# Side-chain substitutions at the interface of a flavodoxin minibinder

Target, an actinomycete flavodoxin: MTVLVGFATMHGSTWGVAERIASRLRERGLGAEVRSFDDVTDAAGYDAFVLGSAVANMAWLAGAAGFVLRNAGVLTERPVWLFSVGSKDALSGPIGHLMKARYPQPKQVPAFQEEIRPCDCRIFTGVIDPAHYPFLSRLVMKVLGVRYGDYRDWDKIDAWAEWIAGSLAPLLADQT

Starting binder, 75 residues: MKERIIKKFEELLKKPEYKDPKYREAAEKFLKAFKESDIDGSDLKALVALILKLGVDPDILVDFFYTITEAIFEQ

Co-folded model of the target and the binder:
């Protein structure tokens, strides 16, 4: 069984999440391949999919969204998990807490849920680095109480990868 | 920046939720106050204060904060 762990990233933290998920799947005997969406030549070559994107301005990156839409025919017929890497857990203070309590799904994800019916969708928080933002954006982040740091919760990510592996185990047994 | 924020709120007014007078009137009140002000969109403390003074319910308030964030982060 070959699992595509596909990603789109701006600064690398989503790639790190994808690599960690793939490592956990490989430990459970699955053939996990980590690919940037730009490097995937044939989605039909994979038996299952774990697809994720960095969230920029409340949306999946265009390359990631385009991949899902172009390959919807394949994805609707096979097991798919979706993950988003955003900023939810970095929100703090009075305004940030209000926004965190109402943190939306990325704009495209409801349509993906309806069209390809993934097994699960998950939101993780990534790395929030001030070097990645221009001055005006950093002022917004300060007012919203965004705290810089690495918010990747590896225990949650690992637990999710174990769930994925457990869900795929019956299919792997059928192949043997 | 001010023009970009105005454009984003004009787009917000076109969403189905903003057919409700409560939502529509809140967004129109913001736009009128913002357009008439000297607030330049980059003066974020003043912009936040303007929104909070509207006294709208939390769901509308969050819509406005996300809308401003979208406008600022768009480039």
């Amino acid at each position: 069984m070959t699992v595509l762990v596909g990603f789109a990233t701006m600064h690398g933290s989503t790639w790190g999440v994808a690599e960690r998920i793939a490592s956990r799947l490989r430990e459970r005997g699955l053939g996990a391949e980590v690919r940037s969406f730009d490097d995937v030549t044939d989605a039909a070559g994979y038996d299952a999919f774990v697809l994720g994107s960095a969230v920029a301005n409340m949306a999946w990156l265009a390359g990631a969204a385009g991949f899902v839409l172009r390959n919807a025919g394949v994805l609707t017929e096979r097991p798919v998990w979706l993950f988003s890497v955003g900023s939810k857990d970095a929100l703090s203070g009075p305004i940030g807490h209000l926004m965190k309590a109402r943190y939306p799904q990325p704009k495209q994800v409801p349509a993906f849920q309806e069209e390809i019916r993934p097994c699960d969708c998950r939101i993780f928080t990534g790395v929030i680095d001030p070097a990645h933002y221009p001055f005006l954006s950093r002022l917004v982040m300060k007012v919203l109480g965004v705290r810089y740091g690495d918010y990747r919760d590896w225990d949650k990510i690992d637990a999710w990868a174990e769930w994925i592996a457990g869900s795929l185990a019956p299919l792997l047994a059928d192949q043997t | 920046m001010k023009e970009r924020i105005i454009k984003k709120f004009e787009e917000l007014l076109k969403k189905p939720e903003y057919k409700d007078p409560k939502y529509r009137e809140a967004a129109e009140k913001f736009l009128k106050a913002f357009k008439e002000s000297d607030i330049d969109g980059s003066d974020l403390k003043a912009l936040v204060a303007l929104i909070l003074k509207l006294g709208v319910d939390p769901d509308i308030l969050v819509d406005f904060f996300y809308t401003i964030t979208e406008a600022i982060f768009e480039q």

The site on the target comprised two largely hydrophobic helical stretches, I95–R102 and L136–L144, bordered by loop residues including N57, M58, P104, K107 and Y133. The binder met it mainly through helix 4, supported by S42 in a loop and L44 in helix 3. All structures and binding effects described here were computed predictions, not measurements. Each mutant was compared with the parent sequence, meaning the best design up to that point.

## The first half of binder helix 4

Y66T was predicted to lose affinity. Binder Y66 had packed against target M58, M99 and P104 and hydrogen-bonded to the M99 backbone, whereas the mutant could not be placed reliably. Threonine has a hydroxyl but probably lacked the reach for either role.

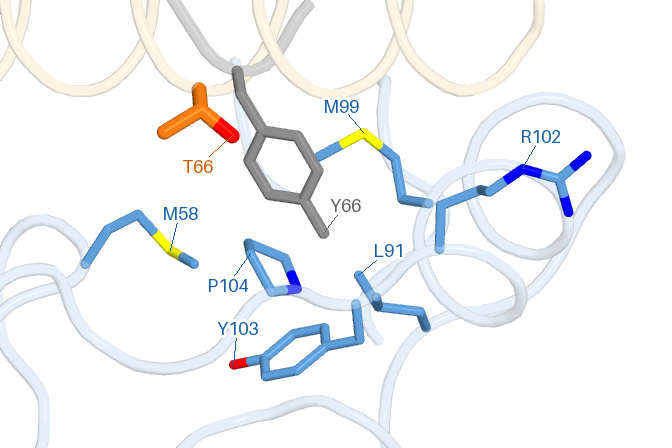
Y66T near target M58, M99 and P104, with the old side chain in gray, the new in orange and target residues in blue. Each close-up shows one of several predicted models, with close polar atoms joined by dashes; the description keeps to bonds found in a majority of the models.

For F65R, the model indicated impaired binding. Binder F65 had rested on target I95 and M99, and with arginine the binding mode became uncertain. This nonpolar surface presumably offered little to compensate a charge.

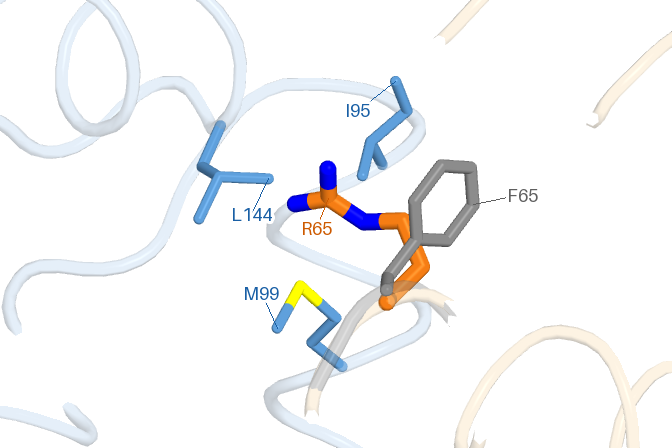
F65R, overlaid on the parent pose, with target I95, M99 and L144.

F65G lowered predicted binding and also left the pose unresolved. Glycine removed the side chain that had covered target I95 and M99, and its flexibility may have weakened the helix.

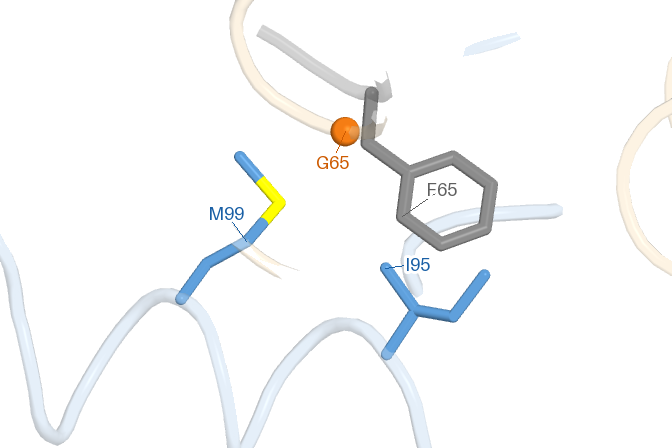
F65G with target I95 and M99.

With D59E+L61W, binding was expected to deteriorate. Binder D59 had formed a salt bridge with target R102, while L61 only grazed target L98. The mutations kept the charge and lengthened both side chains, but without a dependable pose neither could be singled out.

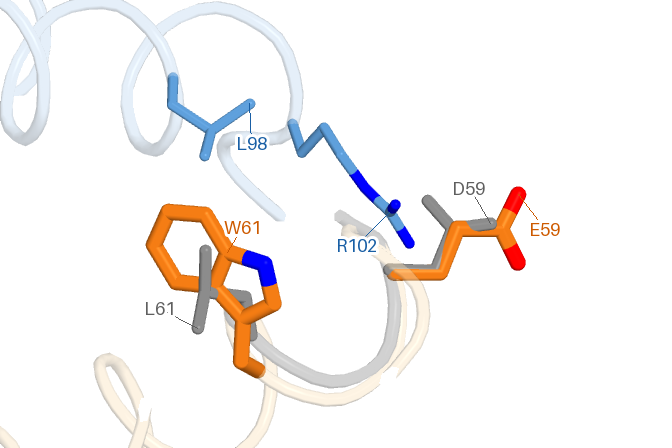
D59E+L61W with target L98 and R102.

Computationally, D59I+L61F bound less favorably than the parent sequence. It removed the acidic partner of target R102 and introduced an aromatic ring at binder position 61, and its placement was uncertain. Both double mutants enlarged residue 61, so crowding was a possible, unproven, common cause.

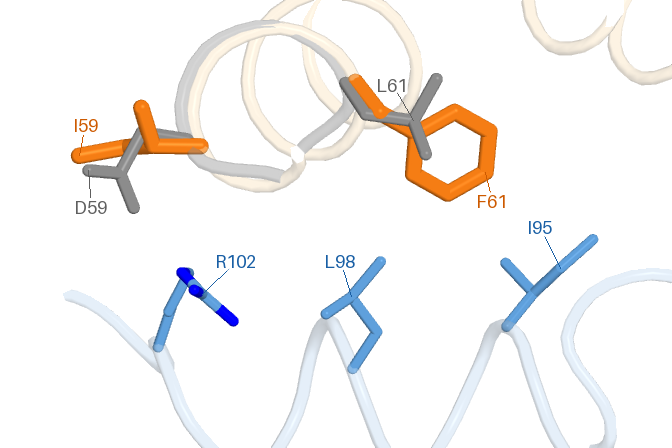
D59I+L61F, overlaid on the parent pose, with target I95, L98 and R102.

Y66L probably cost affinity, and no convincing complex emerged. Leucine was hydrophobic enough for target M58, M99 and P104 but could not hydrogen-bond to the M99 backbone. Taken with Y66T, this suggested a need for both a long ring and its terminal hydroxyl.

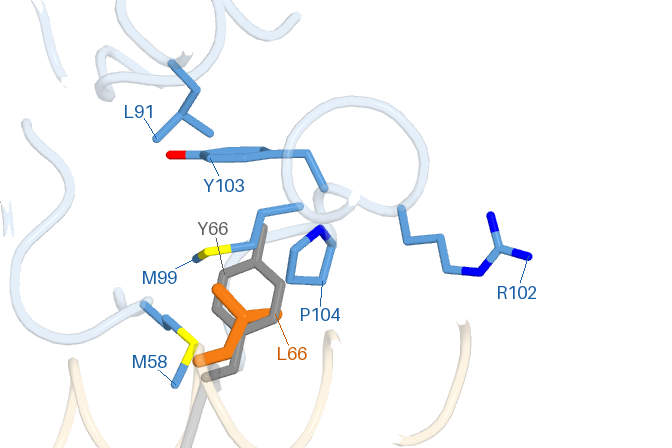
Y66L with target M58, M99 and P104.

## The C-terminal end of binder helix 4

The model returned weaker binding for F73Y. Binder F73 had nestled among target Y133, S137, V140 and M141, and the mutant had no well-defined position. The pocket may have lacked room or a partner for the added hydroxyl.

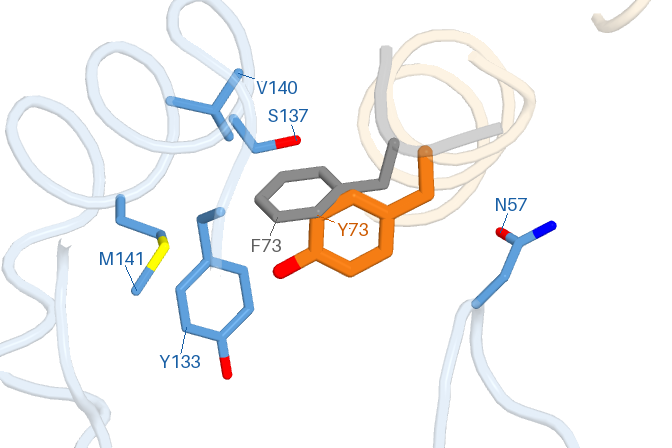
F73Y with target Y133, S137, V140 and M141.

E70P reduced computed binding. Binder E70 had leaned on target M58 and formed a salt bridge with target K107. Proline removed the charge and probably distorted the helix, either of which could explain why the mutant docked unreliably.

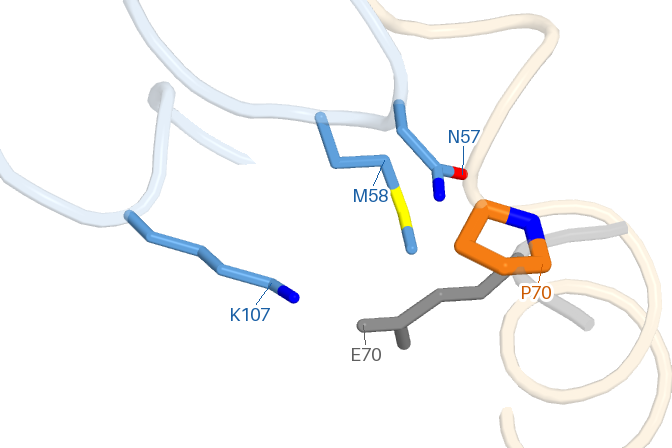
E70P, overlaid on the parent pose, with target N57, M58 and K107.

For I72W, predicted binding declined. Binder I72 had lain against target L136 and V140, where an indole ring may have been too bulky, and the pose was again ambiguous. Such varied mutations had all unsettled the pose that the starting complex was perhaps only marginally stable, which limited each chemical interpretation.

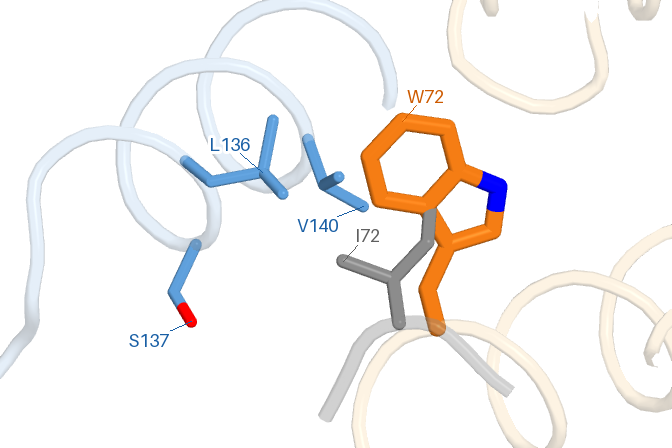
I72W with target L136, S137 and V140.

## Binder positions 62 and 44

In the calculations, V62A bound far more favorably than the parent sequence. Binder V62 had packed against target L98 and R102. Alanine kept the R102 contact, while binder F65 gained one with L98. The smaller residue may have let the helix settle more closely, and alanine also favors helices more than valine does. V62A was carried forward.

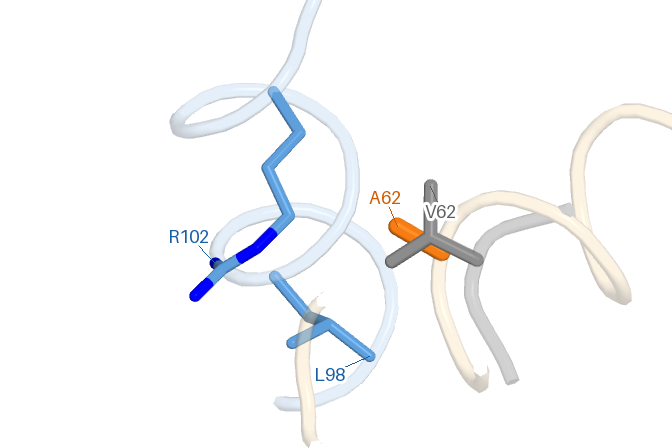
V62A with target L98 and R102.

L44I+L54Y was a predicted gain in affinity. Binder L44 had contacted target L139, V140 and V143, whereas isoleucine contacted L136, L139 and V140. Binder residue 54 had no consistent target contact before or after, and binder D59 lost its packing against target R102. The branched isoleucine may have fitted the hydrophobic helix better, but an indirect effect of Y54 could not be excluded. Both mutations joined V62A in the parent sequence.

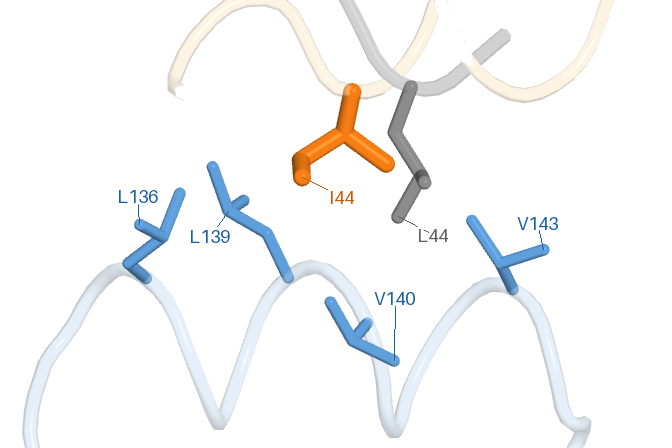
L44I with target L136, L139, V140 and V143.

## The target-facing side of binder helix 4

Modelled binding was essentially unaltered by F65L. Leucine packed on target I95 and M99 as phenylalanine had, and binder I44 picked up target V143. Alongside the arginine and glycine mutants of the starting design, this suggested that hydrophobic bulk mattered more than aromaticity. The parent sequence retained F65.

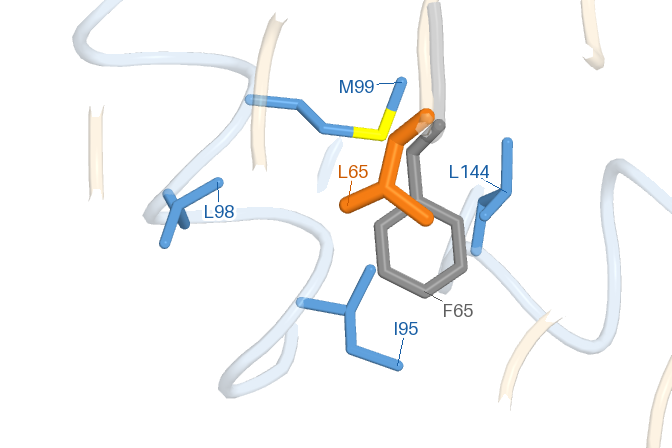
F65L with target I95, L98, M99 and L144.

F73Y, now in the updated parent sequence, sharply lowered predicted binding. Where phenylalanine had packed against target Y133, S137, V140 and M141, tyrosine merely brushed N57, S137 and V140. The backbone hydrogen bond between binder E70 and target N57 also disappeared. The hydroxyl apparently kept the ring from seating, disturbing the preceding turn as well.

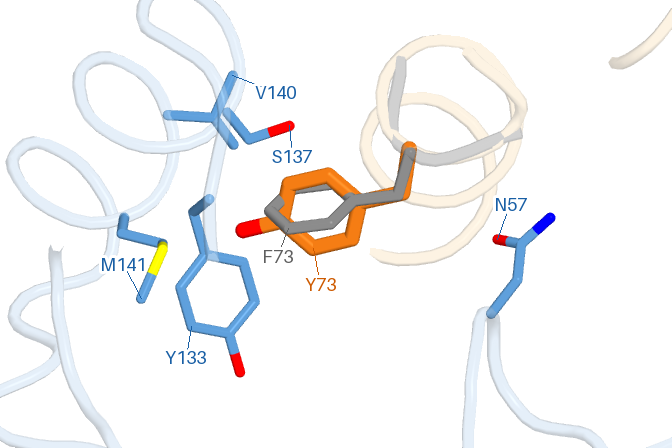
F73Y with target N57, Y133, S137, V140 and M141.

With P58L, binding probably deteriorated. Binder P58 had only skimmed target L98 and R102, while leucine packed on L98 and binder I44 reached target V143. These added contacts did not explain the loss. Proline may instead have helped define the start of helix 4.

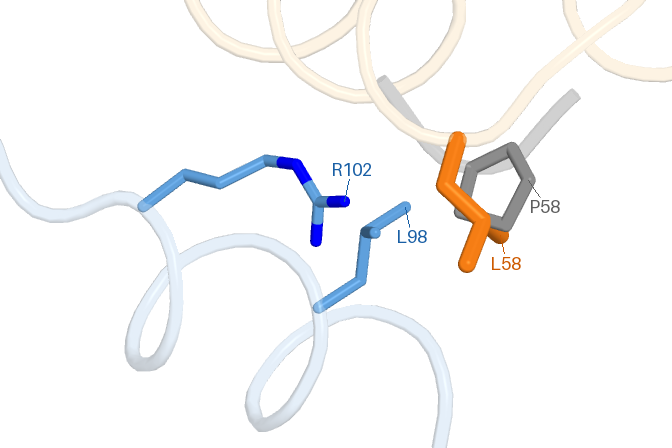
P58L with target L98 and R102.

The binder carrying T69Y compared unfavorably with the parent sequence in the model. Binder T69 had lightly touched target N57, M99, V140 and L144, and tyrosine kept only a glancing contact with L144. Binder F65 gained target L144, binder I44 exchanged target L136 for V143, and binder E70 lost its hydrogen bond to target N57. The ring was probably too large for this central position and shifted its neighbors.

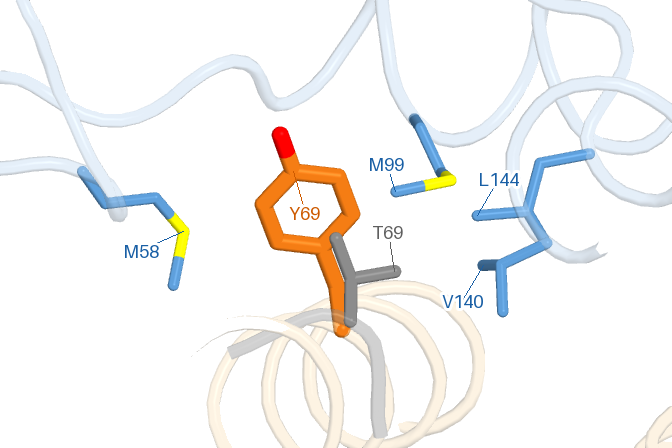
T69Y with target M58, M99, V140 and L144.

## The binder loop at position 42

S42T likely brought a gain in affinity. In this parent sequence, binder S42 made only marginal contact with target L136, whereas threonine packed against it. The extra methyl group plausibly supplied nonpolar surface while preserving the hydroxyl. S42T was added to the parent sequence.

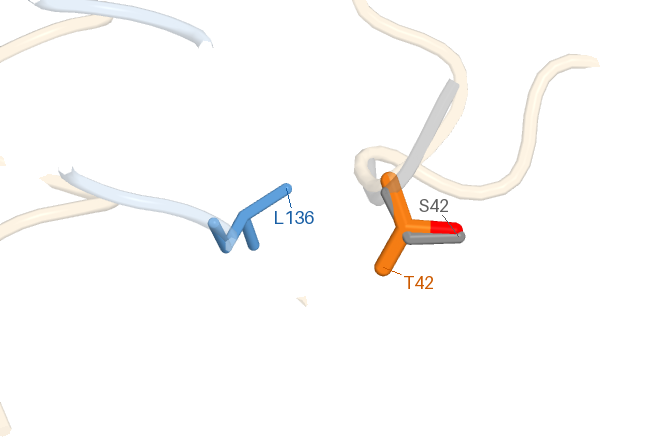
S42T with target L136.

## Binder positions 65, 69 and 73

For F65L+T69A, the model indicated severely impaired binding. Binder L65 still covered target I95 and M99, and binder I44 gained target V143, but A69 lost threonine's light contacts with target M99, V140 and L144, keeping only N57. Because F65L alone had been neutral in the preceding parent sequence, suspicion fell on T69A, although it was not tested alone. Shrinking both neighbors together may have left a cavity.

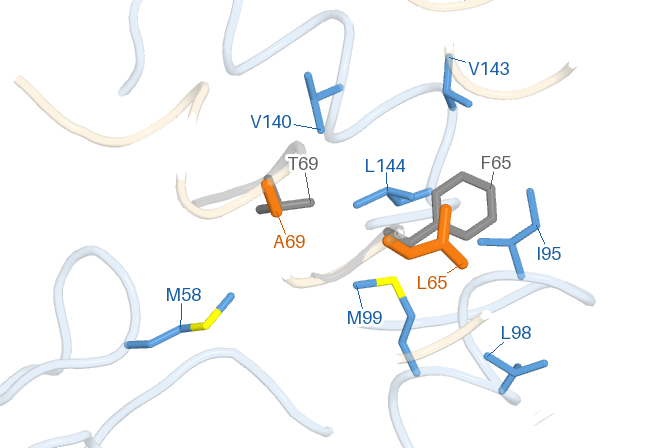
F65L+T69A with target I95, M99, V140 and L144.

F73L greatly reduced predicted binding. Binder F73 had packed against target N57, Y133, S137, V140 and M141, and leucine retained only S137. Binder I44 gained target V143, but binder A62 lost the contact it made with target L98 in this parent, and binder E70 lost its hydrogen bond to target N57. With tyrosine also disfavored, the pocket seemed to require a flat ring without a polar tip.

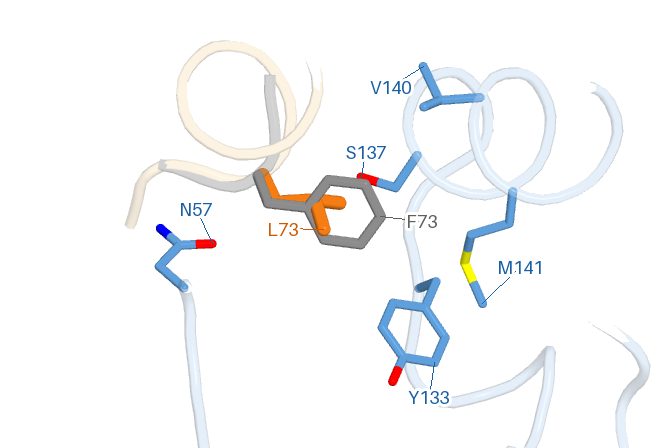
F73L with target N57, Y133, S137, V140 and M141.

## Requirements of the flavodoxin surface

The best design combined S42T+L44I+L54Y+V62A. It was predicted to bind far better than the starting design, with a confidently modelled interface.

Its sequence: MKERIIKKFEELLKKPEYKDPKYREAAEKFLKAFKESDIDGTDIKALVALILKYGVDPDILADFFYTITEAIFEQ

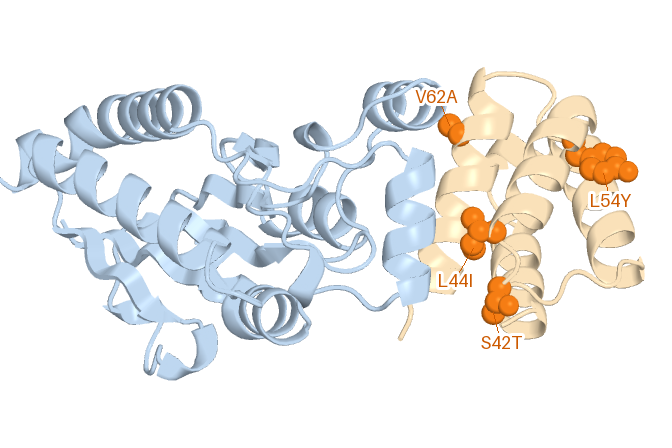
The final complex, with the target in pale blue, the binder in pale orange and the side chains that differ from the start as orange spheres.

The predictions favored a closely fitted hydrophobic face on binder helix 4. It was anchored by F73 in the target pocket around Y133, V140 and M141, and by Y66, which both packed on target M99 and hydrogen-bonded to its backbone. Position 65 needed a sizeable nonpolar side chain over target I95 and M99, either phenylalanine or, with T69 present, leucine. Small residues suited the positions between these anchors, with alanine at 62 and threonine at 69.

Binder T42, I44 and I72 covered target L136 and the adjoining helix surface with compact branched side chains, although I44 was only assessed together with Y54. At the rim, binder D59 and E70 paired with target R102 and K107, though neither charge was tested in isolation from other effects.

The predictions argued against replacing Y66, F73 or P58, placing arginine or glycine at 65 or proline at 70, and shrinking 65 and 69 together. They also disfavored large aromatic residues at 69 and 72, and possibly at 61. On this surface, the fit of a side chain appeared to matter more than its size.